# Designing a minibinder for the helical face of Tautonia cytochrome c

This site on cytochrome c from Tautonia poses a problem of mixed chemistry: a binder must cover a strip of nonpolar helical surface while accommodating the acidic and basic side chains around it. The starting design is a 64-residue minibinder that lays two helices along this strip. All structures and changes in binding described here come from computation, not measurement.

Target sequence: MTAPRSRRPGPGLRWLALLVAGSALAISPAGRPASGGPQDPDSPQDPRTALMRQKLDHAQRILGGLTEGRFGPISRSARALEEISREAARHNLPTADYRRFSDEFRRLTASLAKHADAEDLDAATLAYVQLTINCVDCHKYVRIQTLPAGPPQ

Starting binder sequence: SDDDDWDEFFEKWLEQMEALMELLESMLEERASSGGGDDDDDTEMMRFYLRRLRRLRDELKDMM

Here is the predicted structure of the unmutated complex.
């Protein structure tokens, strides 16, 4: 059991607080559109691409929560990621490897939400690291599956 | 095109990985200055994953 309130905010907590300032930029009024506005509102998007963008958005929110020590956003986005993964699996590759990536993804999002609910920053961070690795490995796998036909193996 | 979408996703995930590596580095620095949990299981796990992320980053750059 660590000491209650281990220390007053140190340099690491100050560094985390600087990242909170990025959240204030997201509160910009509608009269001043943020960068990354609707540059693609008319672009037809594959439903799988839309789900992948939603996953990235929630991953970014989780990282922000980890750096700020804000567990509510982490827990909410982890649960959203689990639901997005279930929907994506219903519309995607019928391969055993994709299913294994998808099952592991949902296990990790559940673990992340649980650790965030327990306010365990170290465990939440380690779960998110594993989730990030799973996401990148799955994207590499799917990319390879969509390349021109290679030797059947 | 679909290829441009995949490249955009890989680039965005690369950014996420680099930010996560910075977070892990910051956490490891704080642990070292707080009295050194050298044999702490969480510290060892953070070091292991930092190395894994660095390797994965390099692999991803090679695919792009």
């Amino acid at each position: 059991m660590t000491a209650p309130r281990s220390r007053r905010p140190g340099p690491g907590l100050r560094w985390l607080a600087l990242l909170v300032a990025g959240s204030a930029l997201a509160i910009s009024p509608a009269g001043r559109p943020a960068s990354g506005g609707p540059q693609d509102p008319d672009s037809p998007q594959d439903p799988r691409t839309a789900l992948m963008r939603q996953k990235l958005d929630h991953a970014q929110r989780i990282l922000g929560g980890l750096t700020e020590g804000r567990f509510g956003p982490i827990s909410r986005s982890a649960r959203a990621l689990e639901e997005i993964s279930r929907e994506a699996a219903r519309h995607n590759l019928p391969t055993a490897d994709y299913r294994r990536f998808s099952d592991e993804f949902r296990r990790l999002t559940a673990s992340l939400a649980k650790h965030a609910d327990a306010e365990d920053l170290d465990a939440a961070t380690l779960a998110y690291v594993q989730l990030t690795i799973n996401c990148v490995d799955c994207h590499k796998y799917v990319r390879i599956q969509t390349l021109p036909a290679g030797p059947p193996q | 095109s679909d290829d441009d979408d995949w490249d955009e996703f890989f680039e965005k995930w690369l950014e996420q990985m680099e930010a996560l590596m910075e977070l892990l580095e910051s956490m490891l620095e704080e642990r070292a200055s707080s009295g050194g949990g050298d044999d702490d299981d969480d510290t060892e796990m953070m070091r292991f994953y930092l190395r894994r992320l660095r390797r994965l980053r390099d692999e991803l750059k090679d695919m792009m």

Each round makes several substitutions in the reference, meaning the best design so far, and compares the result with it. Substitutions always refer to the binder.

## The central strip and its edges

Round 1 tests Glu8Arg/Lys12Asn/Leu53Met/Leu56Gln. Binder Glu8 forms a salt bridge with target Arg53, and Lys12 rests on target Leu56. The binder's Leu53 and Leu56 share target Ile133, and touch Val129 and Val136 respectively. Carrying these substitutions, the binder is predicted to bind less well than the starting design, which remains the reference. Asn12 and Met53 keep the old contacts, and Gln56 adds hydrogen bonds to target Asp137 and the Ile133 backbone. Arg8, however, has no steady partner, and binder Gln16 loses its hydrogen bond to target Tyr128. These losses may outweigh the new bonds.

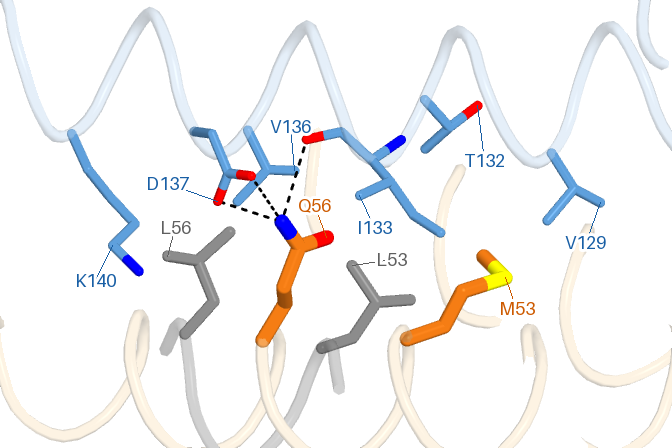
Leu56Gln and Leu53Met near target Val129, Ile133, Val136 and Asp137, with old side chains in gray, new ones in orange and target residues in blue. The close-ups each come from a single predicted structure, whose polar contacts are dashed; the text counts only contacts that most of the models share.

Round 2 tests Lys12Ile/Trp13Phe/Gln16Met/Leu20Ser. On the target, Lys12 touches Leu56, Trp13 spans Leu56, Ala59, Thr132, Cys135, Val136 and His139, Gln16 meets Gln60 and Tyr128, and Leu20 covers Leu63, Tyr128, Val129 and Thr132. In a word, the predicted effect is neutral, and the reference stands. The binder shifts position, with Ile12 still on target Leu56 and Phe13 against Met52, Cys135, Val136 and His139. Ser20 hardly reaches the target, but Met16 takes over target Ala59 and Thr132, which may compensate for the smaller side chains around it.

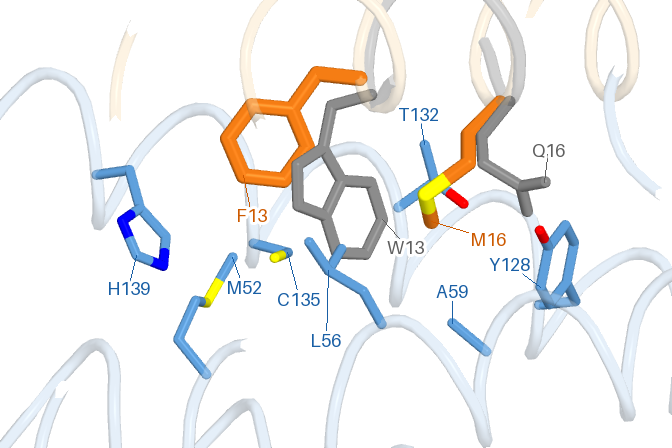
Trp13Phe and Gln16Met near target Met52, Ala59, Thr132, Cys135 and His139, with the old binder superimposed on the new pose.

Round 3 tests Glu8Tyr/Phe10Gln/Met27Tyr/Met46Asn. Glu8 pairs with target Arg53 and Phe10 lies against Arg143. Both methionines touch target Asp122, with Met27 also on Thr125 and Met46 on Leu126. Modelled engagement of the target wanes, so nothing is kept. Tyr27 hydrogen-bonds to target Asp122 and Gln10 meets His139, while Tyr8 and Asn46 only graze the surface. Giving up a salt bridge and an aromatic contact plausibly costs more than is gained, even though binder Asp3 now pairs with target Arg143.

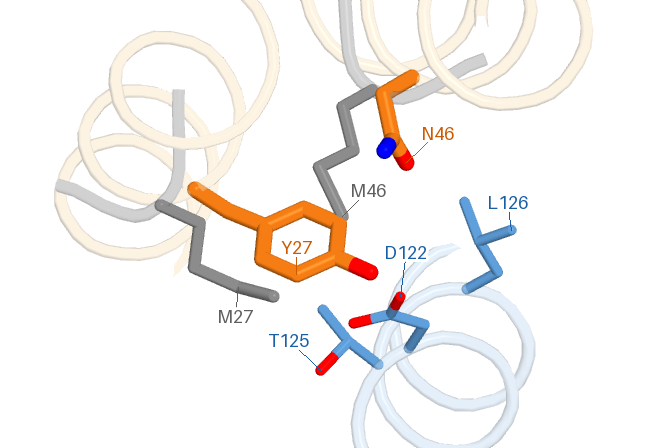
Met27Tyr and Met46Asn beside target Asp122, Thr125 and Leu126.

Round 4 tests Gln16Met/Asp42Asn/Met46Ala/Tyr49Phe. Gln16 hydrogen-bonds to target Tyr128, Asp42 and Met46 both sit by Asp122 and Leu126, and Tyr49 covers Val129, Gln130 and Ile133. After these substitutions, predicted affinity is much lower, and the variant is dropped. Met16 lies on target Ala59 and Gln60 without the hydrogen bond, and Ala46 scarcely reaches Leu126. Yet Asn42 removes a like-charge pairing, and Phe49 keeps the tyrosine's contacts while adding target Leu126. The contacts do not explain so large a loss.

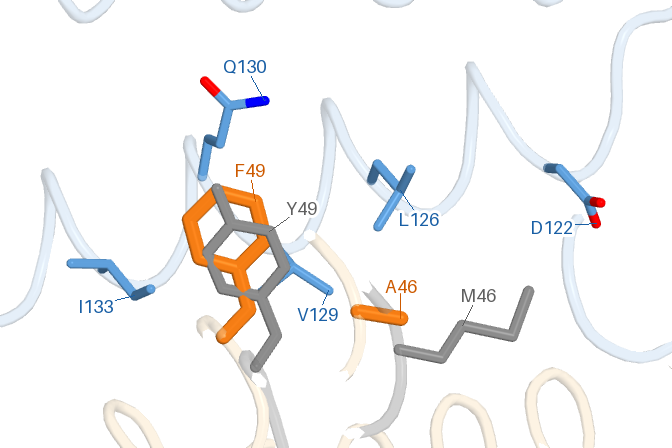
Tyr49Phe and Met46Ala beside target Asp122, Leu126, Val129, Gln130 and Ile133.

## The first helix and the surface around target Arg143

Round 5 tests Asp2Leu/Trp6Phe/Asp7Asn/Asp42Lys. Asp2 and Asp7 have no steady partners, Trp6 rests on target Arg143, and Asp42 touches target Leu126 close to the like-charged Asp122. Against the reference, this variant likely wins on predicted binding, and it becomes the new reference. Leu2 reaches target Thr146 and Leu147, and Phe6 fits against His139, Val142 and Arg143. Target Arg143 also gains a hydrogen bond from Asn7 and a salt bridge from binder Asp3. At the other end, Lys42 pairs with target Asp120. Wider nonpolar coverage and better charge matching could both contribute, but their shares cannot be separated.

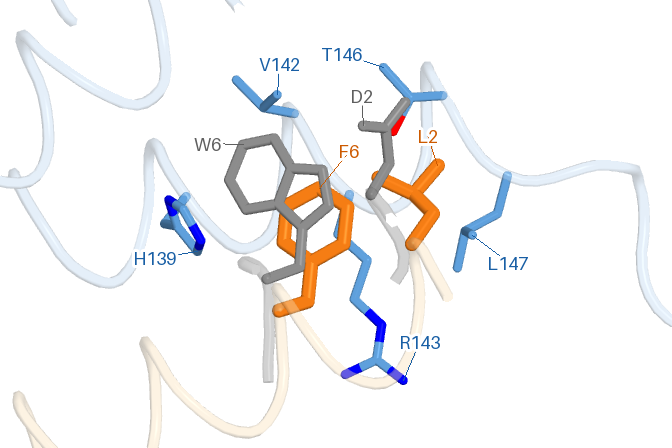
Trp6Phe and Asp2Leu beside target His139, Val142, Arg143, Thr146 and Leu147.

Round 6 tests Phe9Tyr/Trp13Phe/Ala19Val/Met46Ala. On the target, Phe9 touches Met52 and His139, Trp13 stretches from Leu56 to Val136, Ala19 brushes Leu63, and Met46 meets Asp122 and Leu126. The computed result is probably a gain in affinity, and all four substitutions enter the reference. Tyr9 keeps the same partners, Phe13 settles on target Cys135, Val136 and His139, and Val19 makes fuller contact with Leu63. Ala46 gives up most of its contact and binder Asn7 loses its hydrogen bond, but binder Phe10 gains target Arg143. A snugger seating of the first helix may be responsible.

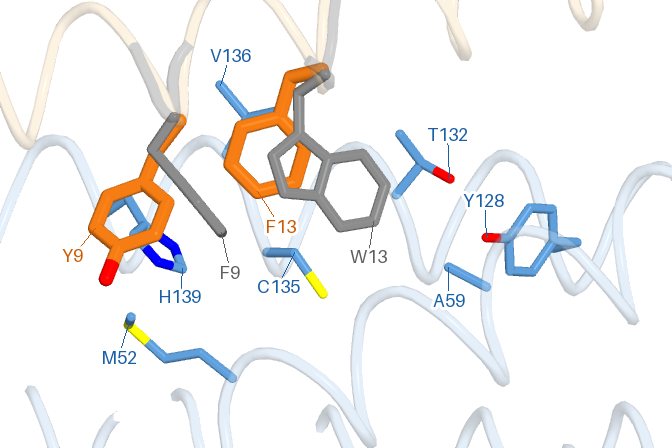
Trp13Phe and Phe9Tyr beside target Met52, Thr132, Cys135, Val136 and His139.

Round 7 tests Phe6Tyr/Ala46Leu/Glu59Leu/Leu60Phe. Phe6 contacts target Val142, Arg143 and Leu147, and Ala46 skims Leu126. Binder Glu59 pairs with target Lys140, and binder Leu60 touches Val136 and Lys140. With these changes, the binder is predicted to be severely impaired, and the reference holds. Leu46 and Phe60 both find contacts, but Tyr6 leaves target Val142 and Leu147 for Met52, keeping only Arg143. The salt bridges from binder positions 3 and 59 also disappear. The added hydroxyl may suit the nonpolar patch poorly, although the lost charge pairs could matter as much.

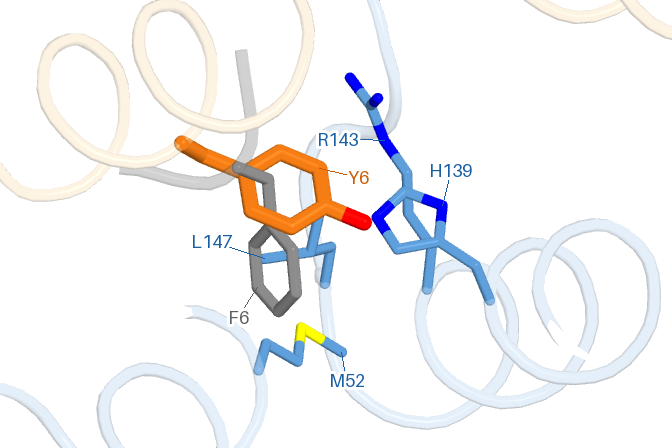
Phe6Tyr near target Met52, His139, Arg143 and Leu147, with the old binder superimposed on the new pose.

Round 8 tests Phe6Ile/Phe10Leu/Val19Ile/Leu24Met. The two phenylalanines together cover target His139, Lys140, Val142, Arg143 and Leu147, while Val19 touches Leu63 and Leu24 touches Val129. The prediction, in short, is much worse, and the variant is set aside. Ile19 and Met24 retain their partners, but neither Ile6 nor Leu10 holds a steady contact. Hydrophobicity alone seems insufficient here, perhaps because these side chains lack the reach and flat face of a ring.

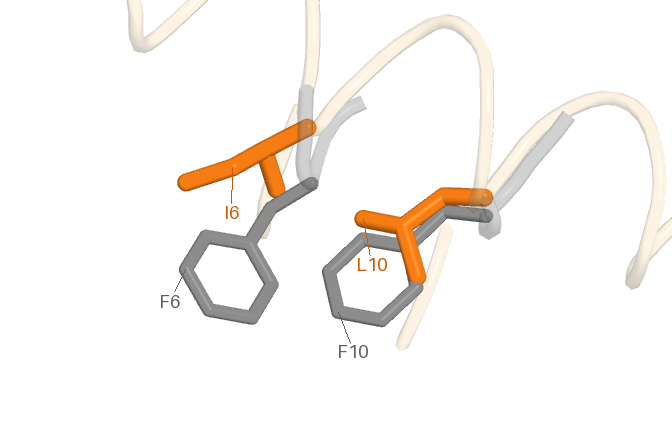
Phe6Ile and Phe10Leu, with the old binder superimposed on the new pose and no target residue near enough to be drawn.

Round 9 tests Leu2Ile/Asp3Tyr/Phe6Val/Arg31Val. Leu2 touches target Leu147, and Phe6 covers Val142, Arg143 and Leu147. Asp3 and Arg31 form salt bridges with target Arg143 and Asp122 respectively. Engagement of the target is computed to weaken, leaving the reference in place. Ile2 and Tyr3 both lie on target Leu147, Val6 keeps only Arg143, and Val31 has no steady partner. The likely cost is a lost salt bridge at each end, together with thinner coverage at position 6.

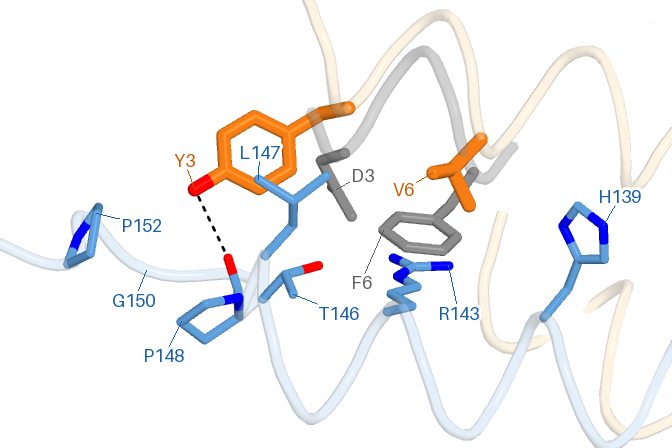
Phe6Val and Asp3Tyr beside target His139, Arg143, Thr146 and Leu147.

## The second helix along target Ile133

Round 10 tests Gln16Met/Tyr49Leu/Arg52Glu/Leu56Asn. Gln16 contacts target Leu63 and Tyr128. Binder Tyr49, Arg52 and Leu56 surround target Ile133, and Arg52 also pairs with Asp137. Afterwards, predicted affinity is about the same, and the reference is retained. Met16 and Glu52 make only glancing contacts, Leu49 covers target Leu126, Val129 and Gln130, and Asn56 hydrogen-bonds to Lys140. These new contacts may offset the losses, or the packing on target Ile133 and the salt bridge to Asp137 may contribute little.

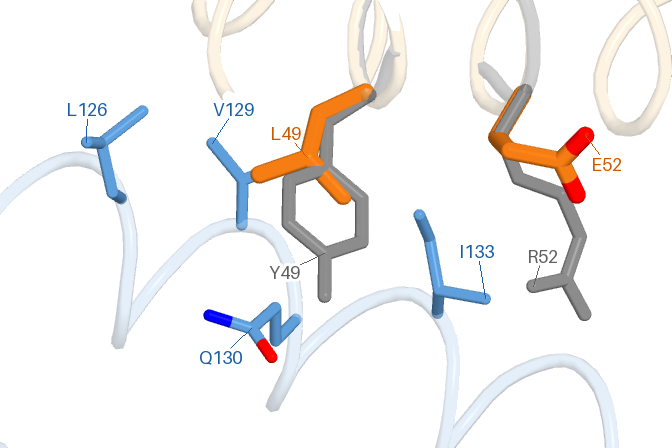
Tyr49Leu and Arg52Glu near target Leu126, Val129, Gln130 and Ile133, with the old binder superimposed on the new pose.

## The length of the first helix

Round 11 tests Leu2Val/Asp3Glu/Phe6Glu/Phe10Trp. Leu2, Asp3 and Phe6 hold the area around target Arg143 and Leu147, and Phe10 lies across His139, Lys140 and Arg143. Against the reference, the variant likely loses heavily on predicted binding and is discarded. Val2 loses contact, Glu3 turns to target Gln153, and Trp10 moves onto Val136 and His139. Glu6 does form a salt bridge with target Arg143, but a charge pair is apparently a poor exchange for the nonpolar packing lost around it.

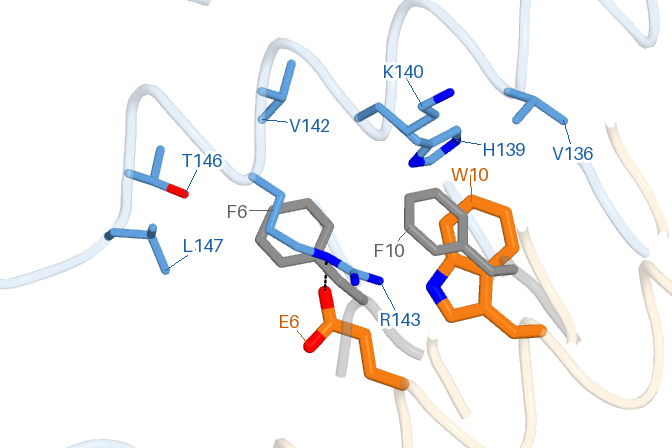
Phe10Trp and Phe6Glu beside target Val136, His139, Lys140, Val142 and Arg143.

Round 12 tests Leu2Gln/Phe13Met/Leu20Lys/Arg31His. On the target, Leu2 touches Leu147, Phe13 covers Cys135, Val136 and His139, Leu20 sits among Leu63, Tyr128, Val129 and Thr132, and Arg31 pairs with Asp122. The model points to a probable large loss in affinity, so the reference stays. The binder shifts, leaving Gln2 without a partner, Met13 on target Leu56 and His139, Lys20 on Leu63 alone, and His31 just brushing Asp122. Serine at position 20 is tolerated in round 2, so any harm from lysine may come from fitting a long, charged side chain into a largely nonpolar spot.

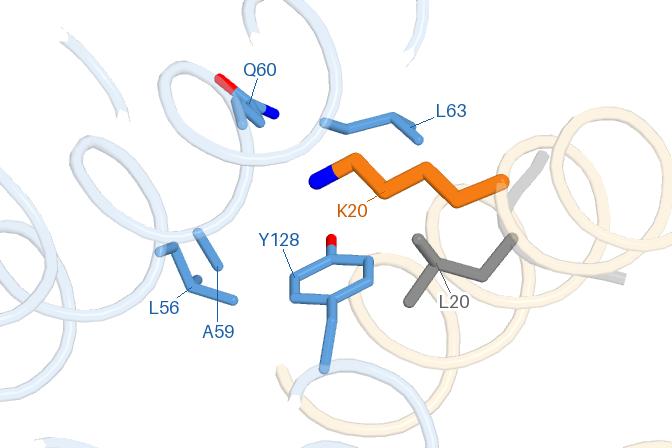
Leu20Lys near target Leu56, Ala59, Gln60, Leu63 and Tyr128, with the old binder superimposed on the new pose.

## Both helices around target Leu126, Val129 and Ile133

Round 13 tests Tyr9Ile/Lys42Asn/Tyr49Leu/Arg52Gln. Tyr9 touches target Met52 and His139, and Tyr49 covers Val129, Gln130 and Ile133. Lys42 and Arg52 pair with target Asp120 and Asp137 respectively. So substituted, the binder is predicted to be essentially unchanged in binding, and the reference is kept. Ile9 retains target His139, Asn42 retains Leu126, Leu49 sits as in round 10, and Gln52 grazes Ile133. Both salt bridges go at little apparent cost, possibly because water competes well for charges at the rim.

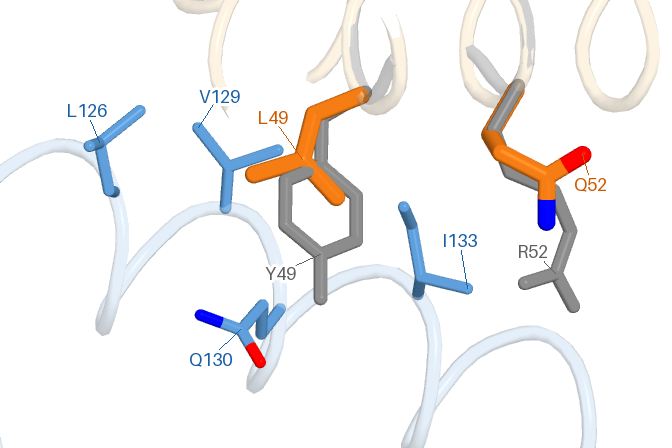
Tyr49Leu and Arg52Gln near target Leu126, Val129, Gln130 and Ile133, with the old binder superimposed on the new pose.

Round 14 tests Asp3Asn/Tyr9Val/Leu24Phe/Arg31Ala. Asp3 and Arg31 pair with target Arg143 and Asp122, Tyr9 contacts Met52 and His139, and Leu24 rests on Val129. The computed verdict is far worse, and nothing is carried forward. The variant cannot be placed reliably on the target, so its contacts are unknown. Removing both salt bridges, as in round 9, and crowding target Val129 with a ring are possible causes.

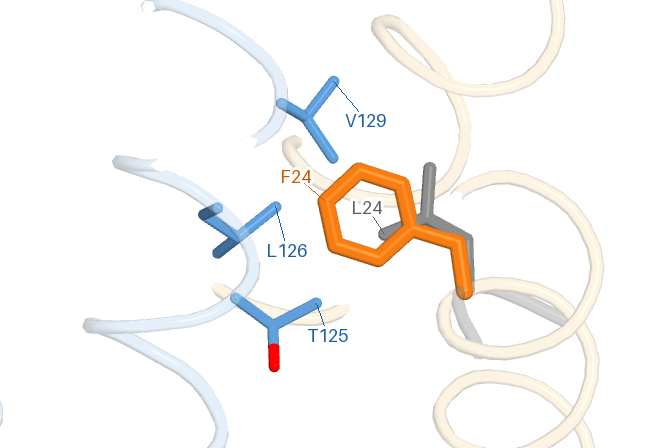
Leu24Phe near target Thr125, Leu126 and Val129, with the variant superimposed on the reference pose.

Round 15 tests Asn7Ser/Tyr9Val/Leu24Asn/Tyr49Phe. Asn7 skims target Arg143, Tyr9 touches Met52 and His139, and Leu24 and Tyr49 both lie against Val129. Predicted engagement falls sharply, and the reference stands. Again no dependable pose emerges. Asn24 would put a polar amide against a nonpolar valine, but Tyr9Val and Tyr49Phe each appear in another large predicted loss, so the cause remains open.

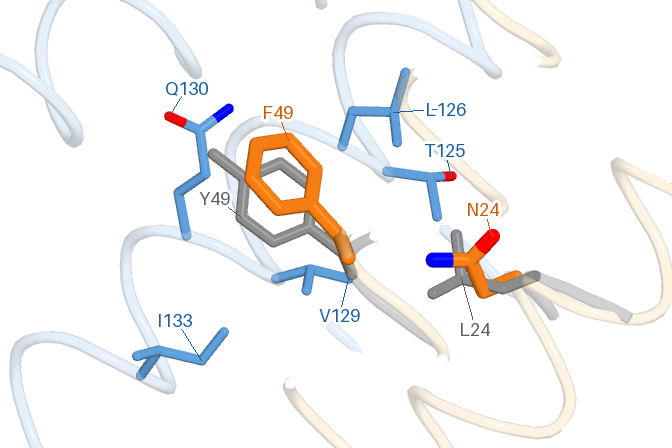
Tyr49Phe and Leu24Asn near target Leu126, Val129, Gln130 and Ile133, with the variant superimposed on the reference pose.

Round 16 tests Leu2Ala/Leu20Tyr/Leu24Gln/Leu56Val. Leu2 touches target Leu147, Leu20 and Leu24 share target Val129, and binder Leu56 covers target Ile133 and Val136. After all four substitutions, expected affinity is far lower, and the variant is dropped. Its position on the target is too uncertain to assign contacts. A bulky tyrosine next to a polar glutamine could disrupt the packing around target Val129, while the two shortened side chains would cover less surface.

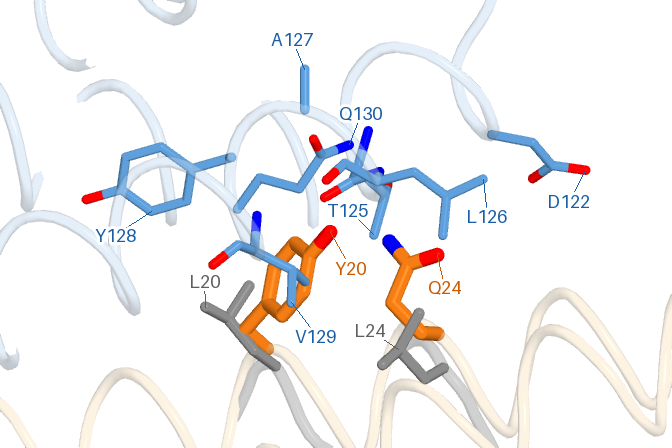
Leu20Tyr and Leu24Gln near target Thr125, Leu126, Tyr128 and Val129, with the variant superimposed on the reference pose.

Round 17 tests Lys12Gln/Leu23His/Ala46Val/Leu56Lys. Lys12 rests on target Leu56, Leu23 touches Thr67 and Thr125, and Ala46 skims Leu126. The binder's own Leu56 covers target Ile133 and Val136. Compared with the reference, this variant likely loses on predicted binding and is not adopted. Gln12 and Val46 make little contact, and His23 keeps only target Thr67. Lys56 preserves the packing and pairs with target Asp137, but also approaches the positive Lys140. That repulsion may contribute, along with the lost salt bridge between binder Asp3 and target Arg143.

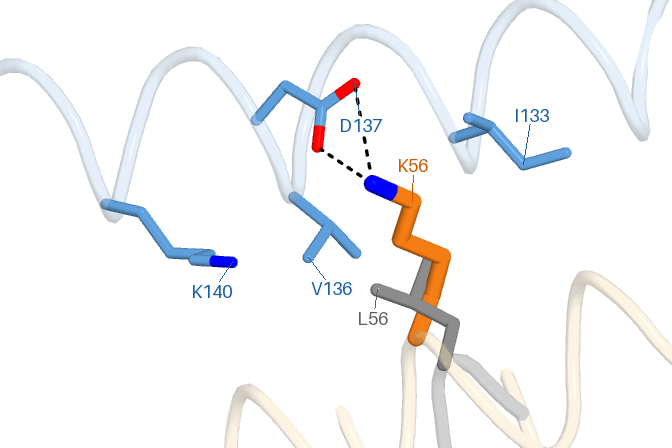
Leu56Lys beside target Ile133, Val136, Asp137 and Lys140.

## The complete interface

The best design is the round 6 variant, which carries Asp2Leu/Trp6Phe/Asp7Asn/Phe9Tyr/Trp13Phe/Ala19Val/Asp42Lys/Met46Ala. It is predicted to bind far better than the starting design, and its interface is modelled with confidence.

Final binder sequence: SLDDDFNEYFEKFLEQMEVLMELLESMLEERASSGGGDDDDKTEMARFYLRRLRRLRDELKDMM

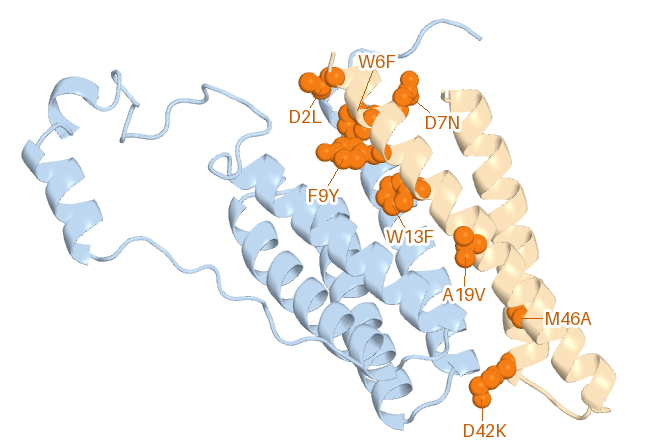
The final complex, with the target in pale blue, the binder in pale orange and side chains that differ from the start as orange spheres.

## What the target asks of a binder

Because substitutions always come in groups, preferences at single positions are inferences. The predictions favor a first helix that presents phenylalanines at positions 6, 10 and 13 to the target surface from Cys135 to Leu147, with Leu2 extending the coverage. Every variant that replaces Phe6 or Phe10 has lower predicted affinity, whether the replacement is aliphatic, polar or a larger aromatic.

In the middle, the predictions favor medium-sized nonpolar side chains: binder Val19 and Leu20 against target Leu63, and Leu24 against Val129. All four replacements of Leu24 occur in large predicted losses. At the ends, they favor keeping binder Asp3 opposite target Arg143 and Arg31 opposite Asp122, with lysine or asparagine in place of an acid at position 42.

The second helix appears more forgiving, accepting leucine at 49 and the loss of the salt bridge from 52. The predictions argue against removing the charge from binder Glu8 or Glu59, putting lysine or tyrosine at 20, placing a positive charge near target Lys140, and trading the aromatic packing of the first helix for an extra polar bond.